Researcher: The target is the sulfurtransferase TusE from Yersinia pestis: MLEFEGRIIDTDAQGYLKNSTDWSEALAPVLAEQEGITLTEPHWEVVRFVRAFYQEFNTSPAIRMLVKAMAQKYGEEKGNSRYLYRLFPKGPAKQATKIAGLPKPVKCI

The starting binder is this nanobody: QVQLVESGGGMVQPGGSLRLSCAASGFTADEDLQSWVRRAPGKGPEWVSVIFGDDADTSYADSVEGRFTISRDNAKNTLYLQMNSLKPEDTALYYCARLDLYPEDFKPYWGQGTQVTVSS

Modelled complex:
């Protein structure tokens, strides 16, 4: 659990939101701080993609899909594993999904 | 105007095959994420398959891998799902879905769906 704006936000032991509707753009920086990450615009580019992907397909993207999508939209300098791991050191797919307020990924796609 | 129109659904016996089509019109990019998503009775949406990129990179849900094949014909702006060895649990409303990566806020599109019913 974590406290945000006077509310208790229900999270699992790994920091994933239990209810995705509790997520907001204002909550995302708090989730990121729990991961040791200060959100910047480059992080938001990935987080926005992960949220859009989940809302469309009801699943979260794995690193291979993140790399391809970032490369297509922003170019090879942002569409590579090295760049993404620099933004999300403990795993881009895992950390971006958590910060996006989405369920823990069950299967990579 | 942007449209996705699914077709090819129907009733089939277990072990049978169907090919779904999704005709796209009004799109300006051929390389968006293109996917099939299904909704079985009483269940939420389930992602089935995706095709993406110039290289037509594909991925499948575990439940359909080895049985279903996603493909596309960019000249006809049409997405396909070949469904083989169909099972009763494949019964669902099948939607084609597209995620346009060009806009800053990413633009989702999906059609109205086509019904697939697998029963004896």
């Amino acid at each position: 659990m974590l406290e945000f704006e006077g509310r208790i936000i229900d999270t699992d032991a790994q920091g994933y939101l239990k209810n995705s509707t509790d997520w907001s753009e204002a909550l995302a920086p708090v989730l990121a701080e729990q991961e040791g990450i200060t959100l910047t615009e480059p992080h938001w580019e990935v987080v926005r993609f992960v949220r859009a992907f989940y809302q469309e397909f009801n699943t979260s993207p794995a690193i291979r899909m993140l790399v391809k999508a970032m490369a297509q939209k922003y170019g090879e300098e942002k569409g590579n594993s090295r760049y993404l791991y620099r933004l999300f050191p403990k795993g881009p797919a895992k950390q971006a999904t958590k910060i996006a307020g989405l369920p823990k990924p069950v299967k990579c796609i | 105007q942007v449209q996705l129109v699914e077709s090819g659904g129907g009733m089939v016996q277990p072990g049978g095959s169907l090919r779904l089509s999704c005709a796209a019109s009004g799109f300006t990019a051929d390389e968006d994420l293109q996917s099939w998503v299904r909704r079985a009775p009483g269940k939420g949406p389930e992602w089935v398959s995706v095709i993406f990129g110039d290289d037509a990179d594909t991925s499948y849900a575990d439940s359909v891998e080895g049985r279903f094949t996603i493909s596309r014909d960019n000249a006809k702006n049409t997405l396909y799902l070949q469904m083989n060895s169909l099972k009763p649990e494949d019964t669902a409303l099948y939607y084609c879905a597209r995620l346009d990566l060009y806009p800053e806020d990413f633009k989702p599109y999906w059609g109205q769906g086509t019904q697939v019913t697998v029963s004896s």

Where do they meet?

Modeller: Mostly on the target's helices. Its Phe49, Ala52, Phe53, Phe57, Met65 and Ala69 form a hydrophobic surface, accompanied by the polar Arg48, Glu56, Arg64, Lys68, Gln72 and Lys73. The binder uses all three CDR loops and some framework. Numbering runs sequentially along each chain, without an antibody scheme. Every structure and binding effect here is computed, not measured.

Researcher: Might a variant with phenylalanine in place of Leu33, in CDR1, bind more poorly?

Modeller: No, predicted binding is similar. The ring keeps target Phe49, Phe53 and Met65 and trades Phe57 for Ala69, apparently an even exchange. The starting design remains the current lead.

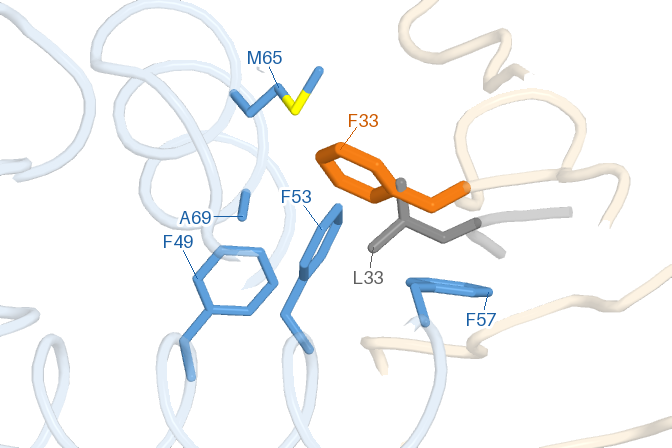
Phenylalanine (orange) in place of Leu33 (gray), with target Phe49, Phe53, Phe57, Met65 and Ala69 in blue. Only one of the repeated predictions is pictured each time, with dashes for its possible hydrogen bonds; the text follows the consensus of the predictions, so the two can differ.

Researcher: Do glycine in place of Asp55 and tyrosine in place of Phe106 damage the interface?

Modeller: Predicted binding probably suffers, so neither is kept. In CDR2, glycine loses the salt bridge to target Lys68, though binder Asp54 takes it over. In CDR3, tyrosine keeps the old ring's contacts with target Arg48, Phe49, Ala52 and Lys73. Neither mutation can be blamed alone.

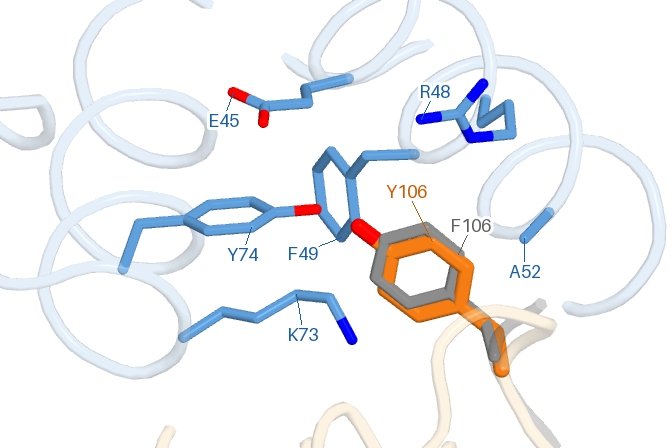
Tyrosine in place of Phe106, with target Arg48, Phe49, Ala52 and Lys73.

Researcher: With asparagine in place of both Glu31 and Pro108, how does the binder compare?

Modeller: It should bind comparably, and the current lead stays. Position 31 loses its hydrogen bonds to target Gln72, while Asn108 in CDR3 bonds to target Glu56 and the Ala52 backbone. Loss and gain may cancel.

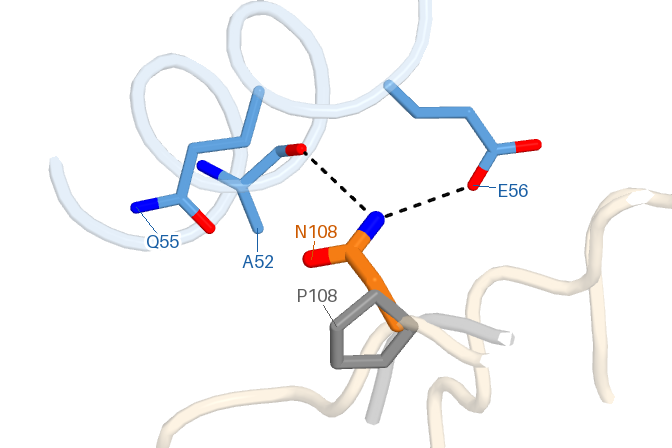
Asparagine in place of Pro108, with target Ala52, Gln55 and Glu56.

Researcher: How would lysine in place of Glu31, leucine in place of Phe52 and threonine in place of Asp57 change engagement?

Modeller: Modelled engagement is about unchanged, and none is adopted. Lysine still meets target Gln72. In CDR2, leucine retains the ring's partners, while threonine gives up a salt bridge to target Arg64 but rests against Arg64, Met65 and Lys68.

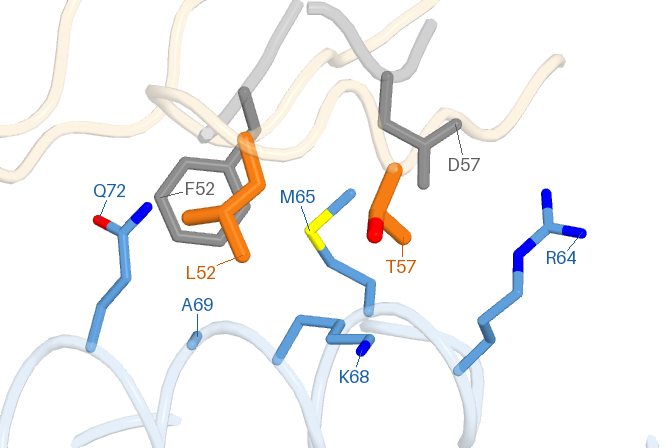
Leucine in place of Phe52 and threonine in place of Asp57, with target Arg64, Met65 and Lys68.

Researcher: So if I introduce isoleucine in place of Ser35 and valine in place of Glu104, does binding go down?

Modeller: Yes, it is predicted to drop. Ser35 sits against target Phe57, and Glu104 pairs with target Arg48 while lying near the like-charged Glu41. The variant cannot be placed reliably on the target, so no new contacts explain the loss.

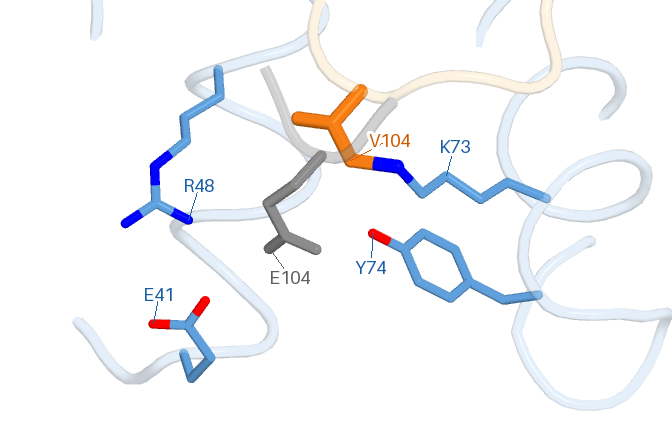
Valine in place of Glu104, with target Glu41, Arg48, Lys73 and Tyr74.

Researcher: Is binding impaired by isoleucine in place of Leu33 and glycine in place of Pro108?

Modeller: Not at all; predicted binding is greatly enhanced, making this the current lead. Isoleucine keeps leucine's hydrophobic partners, and glycine, like proline, only grazes target Glu56. Elsewhere, binder Val50 reaches target Met65, Leu99 reaches target Phe53, and the Tyr109 backbone bonds to target Glu56. Different branching or a freer CDR3 may improve the seating.

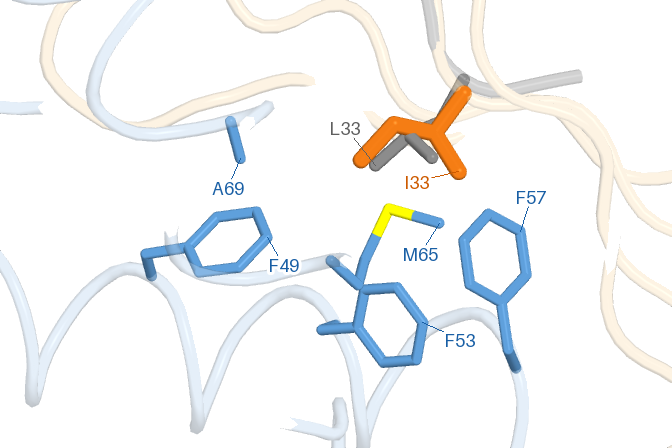
Isoleucine in place of Leu33, with target Phe49, Phe53, Phe57 and Met65.

Researcher: Might methionine in place of Ile33, serine in place of Glu104 and leucine in place of Phe106 give poorer binding?

Modeller: Yes, far poorer binding is expected. Ile33 and Phe106 both cover the surface around target Phe49, whereas Glu104 now hardly makes contact. Disturbed hydrophobic packing is plausible, but there is no dependable structure to show it.

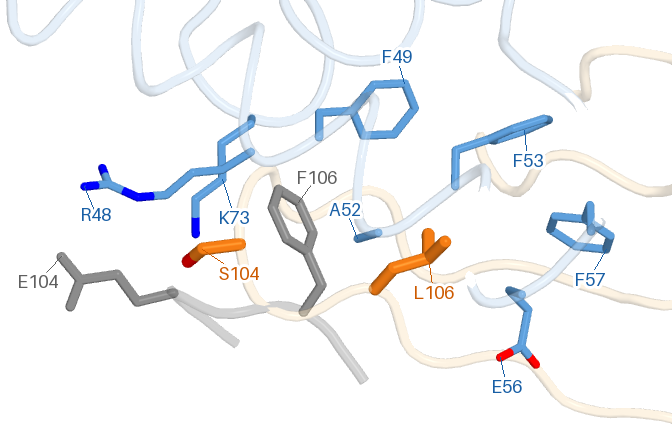
Leucine in place of Phe106 and serine in place of Glu104, with target Arg48, Phe49 and Lys73.

Researcher: Do leucine in place of Phe52, serine in place of Gly53 and tyrosine in place of Phe106 damage the interface?

Modeller: Yes, modelled binding suffers. Leucine loses target Ala69 and Gln72, although serine adds a hydrogen bond to Gln72 and tyrosine keeps its predecessor's partners. Binder Asp57 also loses its salt bridge to target Arg64. The new bond seems insufficient compensation.

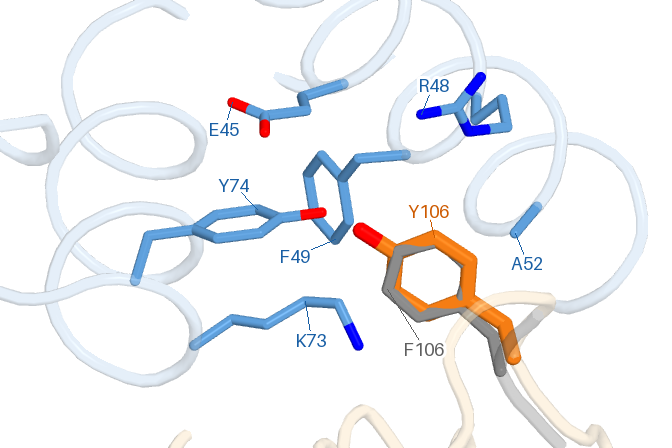
Tyrosine in place of Phe106, with target Arg48, Phe49, Ala52 and Lys73.

Researcher: How does a variant with alanine in place of Glu31, aspartate in place of Thr58 and tryptophan in place of Pro103 compare?

Modeller: Computed binding is comparable, so the current lead stands. Alanine lets go of target Gln72, and aspartate only brushes target Arg64. Position 103 bonds to target Lys73 through its backbone, which may be why so different a side chain is tolerated.

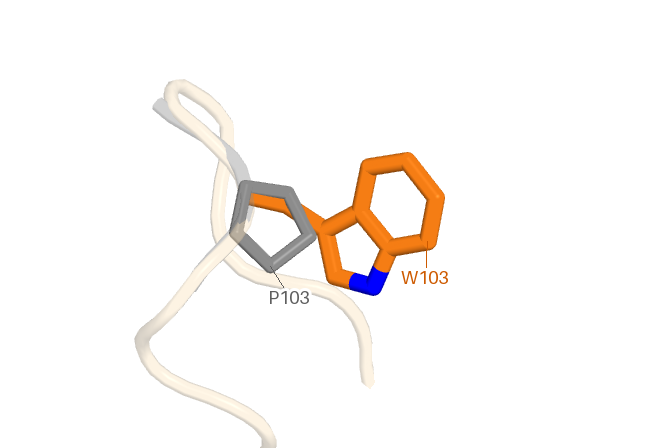
Tryptophan in place of Pro103, with no target residue near enough to draw.

Researcher: How would threonine in place of Asp57 and glycine in place of Glu104 change engagement?

Modeller: They weaken predicted engagement. Neutral threonine forfeits the salt bridges to target Arg64 and Lys68, while position 104 stays marginal. The lost charge pairing is the likelier cause, though it isn't isolated.

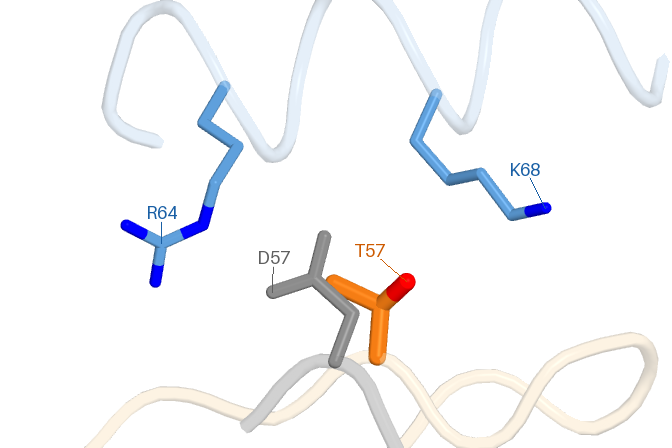
Threonine in place of Asp57, with target Arg64 and Lys68.

Researcher: If I introduce isoleucine in place of Thr58, glycine in place of Glu104 and tyrosine in place of Phe106, does binding go down?

Modeller: No, it is predicted to rise slightly, and all three join the current lead. Their own contacts are unchanged and don't explain the gain. Binder Val50 and Ser59 now meet target Ile109, suggesting a small shift in seating.

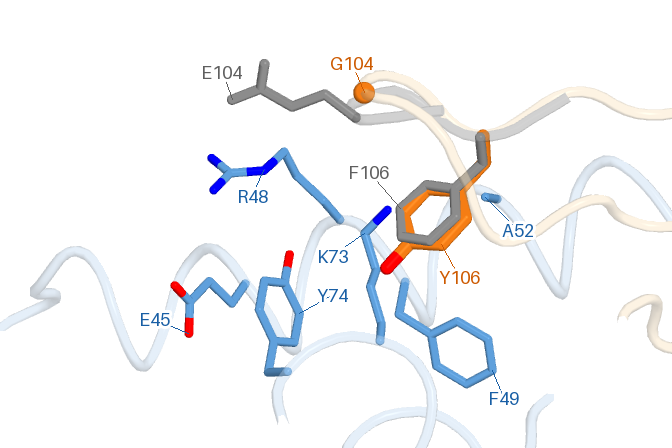
Tyrosine in place of Phe106 and glycine in place of Glu104, with target Arg48, Phe49 and Lys73.

Researcher: Is binding impaired by serine in place of Gly53 and methionine in place of Leu99?

Modeller: Yes, in the prediction. Serine stays at the fringe. Methionine, in CDR3, keeps target Ala52, Phe53, Glu56 and Phe57 and adds Phe49, but framework Trp47 loses target Phe57. A longer side chain may reach further while unsettling other packing.

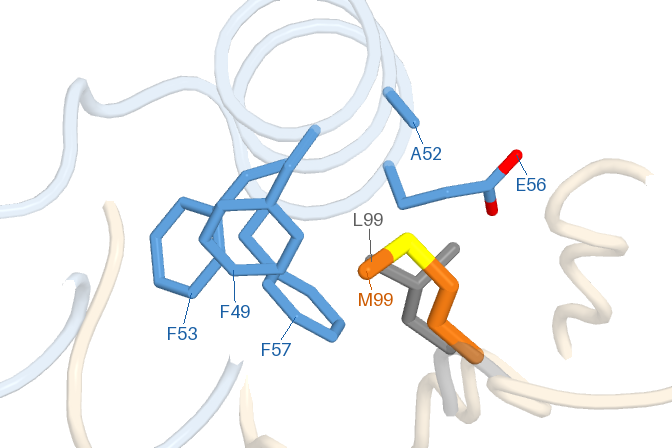
Methionine in place of Leu99, with target Phe49, Ala52, Phe53, Glu56 and Phe57.

Researcher: Might leucine in place of Phe52, valine in place of Ala56 and threonine in place of Asp57 give poorer binding?

Modeller: Yes, poorer binding is expected. Leucine loses target Gln72 and a backbone hydrogen bond to Lys68, and valine finds no lasting partner. Target Lys68 also loses its salt bridges with binder positions 55 and 57, so CDR2 probably holds less well.

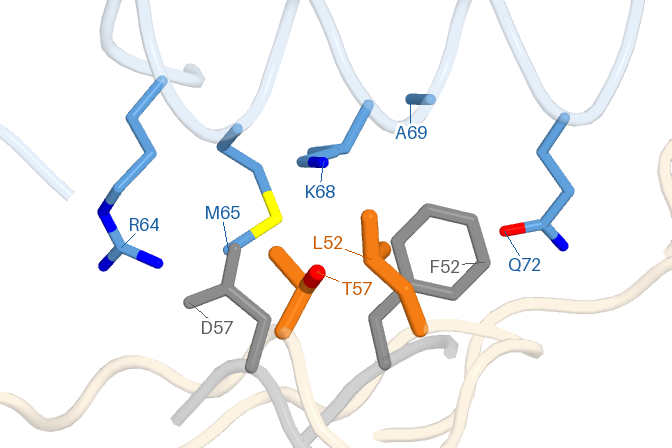
Leucine in place of Phe52 and threonine in place of Asp57, with target Met65, Lys68 and Gln72.

Researcher: Can you tell me whether phenylalanine in place of Ile33 damages the interface?

Modeller: Predicted binding holds, though isoleucine stays. The ring adds target Met65 and Ala69 to Phe49, Phe53 and Phe57, while binder Trp47 and Val50 lose target Ile109. Touching more at one position need not improve the whole.

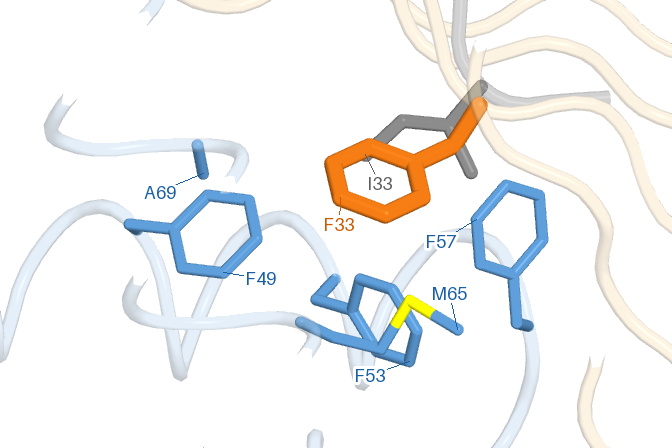
Phenylalanine in place of Ile33, with target Phe49, Phe53, Phe57, Met65 and Ala69.

Researcher: With only lysine in place of Glu31, how does the binder compare?

Modeller: It is predicted to bind slightly better and becomes the current lead. Both residues bond to target Gln72 through the backbone, and binder Phe52 loses its backbone bond to target Lys68. The contacts don't explain why reversing the charge helps.

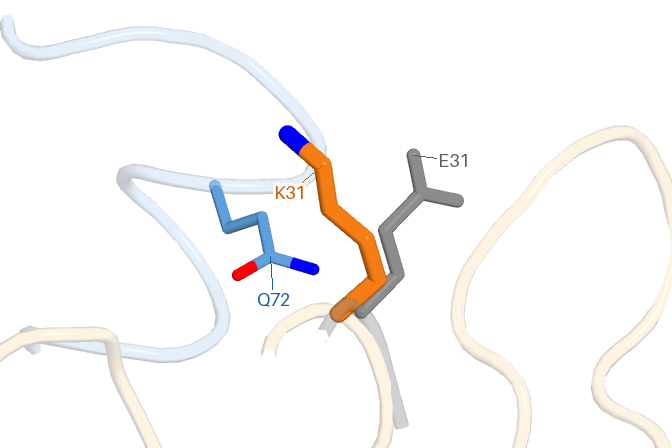
Lysine in place of Glu31, with target Gln72.

Researcher: How would tyrosine in place of Ile33 and histidine in place of Tyr102 change engagement?

Modeller: Modelled engagement weakens. Tyrosine keeps the hydrophobic partners and bonds to the backbone of target Met65, but binder Phe52 loses target Met65 and Ala69. Histidine trades target Gln72 for a backbone bond to Lys73. The added hydroxyl may disturb neighbouring packing, though either mutation could be responsible.

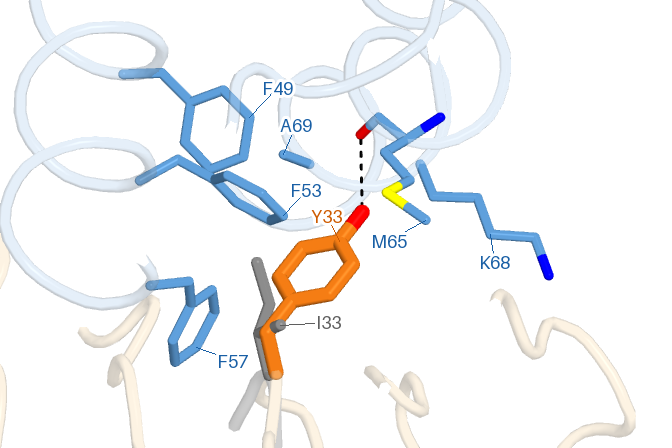
Tyrosine in place of Ile33, with target Phe49, Phe53, Phe57 and Met65.

Researcher: So if I introduce valine in place of Ser35, does binding go down?

Modeller: Yes, computed binding drops. Valine still touches target Phe57, but binder Ile33 and Val37 lose that ring. A branched side chain probably crowds this spot, which also fits the earlier variant carrying isoleucine here.

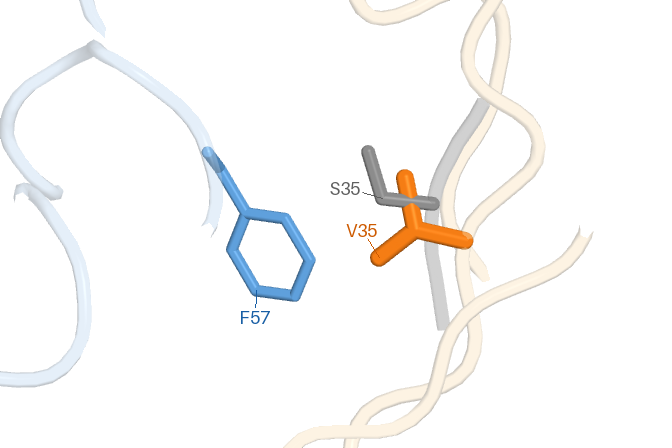
Valine in place of Ser35, with target Phe57.

Researcher: Is binding impaired by leucine in place of Phe52 alone?

Modeller: Yes, it is predicted to be impaired. Leucine still meets target Met65, Lys68, Ala69 and Gln72, but binder Ile33 loses target Met65 and Trp47 loses target Phe57. The broad ring may steady the wider interface. In the earlier variant that tolerated leucine, the accompanying mutations perhaps masked its cost.

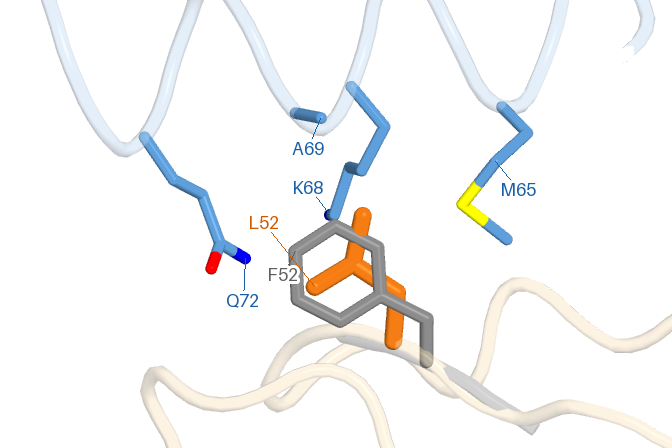
Leucine in place of Phe52, with target Met65, Lys68, Ala69 and Gln72.

Researcher: Might tyrosine in place of Asp32 and aspartate in place of Gln34 give poorer binding?

Modeller: No, better binding is expected, and both enter the current lead. Neither original CDR1 residue has a steady partner; afterwards tyrosine merely skims target Gln72 and aspartate still has none. Target Lys68 switches its salt bridge from binder Asp55 to Asp54. The benefit may come through loop shape, but the contacts don't establish that.

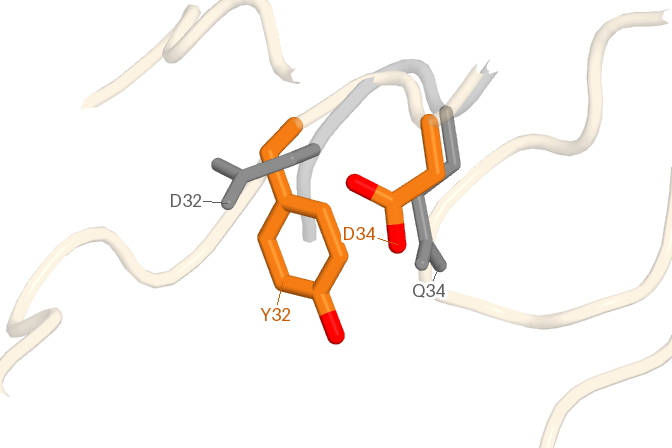
Tyrosine in place of Asp32 and aspartate in place of Gln34, with no target residue near enough to draw.

Researcher: Which design is best overall?

Modeller: That one, predicted to bind far better than the start, with a confidently modelled interface. It carries Lys31, Tyr32, Ile33, Asp34, Ile58, Gly104, Tyr106 and Gly108: QVQLVESGGGMVQPGGSLRLSCAASGFTADKYIDSWVRRAPGKGPEWVSVIFGDDADISYADSVEGRFTISRDNAKNTLYLQMNSLKPEDTALYYCARLDLYPGDYKGYWGQGTQVTVSS

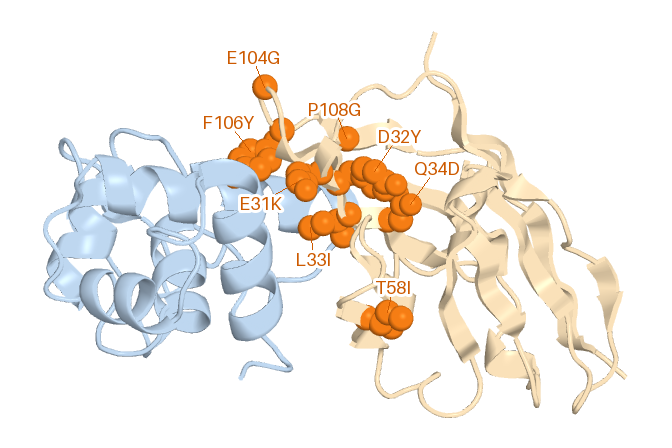
The final complex, target pale blue and binder pale orange, with side chains that differ from the start as orange spheres.

Researcher: What does this target want from a binder?

Modeller: The predictions favor hydrophobic cover for target Phe49, Phe53 and Phe57, supplied by binder Ile33, Leu99 and Leu101, with phenylalanine or tyrosine at 106. Phenylalanine also serves at 33, although the largest gain comes with Ile33 and Gly108 together. They favor a small serine at 35, phenylalanine at 52 against target Met65 and Ala69, and CDR2 aspartates, including Asp57, near target Lys68. The CDR3 backbone adds hydrogen bonds to target Glu56 and Lys73.

The clearest things to avoid are valine at binder position 35 and leucine at 52, each predicted to weaken binding alone. Methionine at 33 or 99, tyrosine at 33, serine at 53 and leucine at 106 are suspect, but appear only alongside other mutations.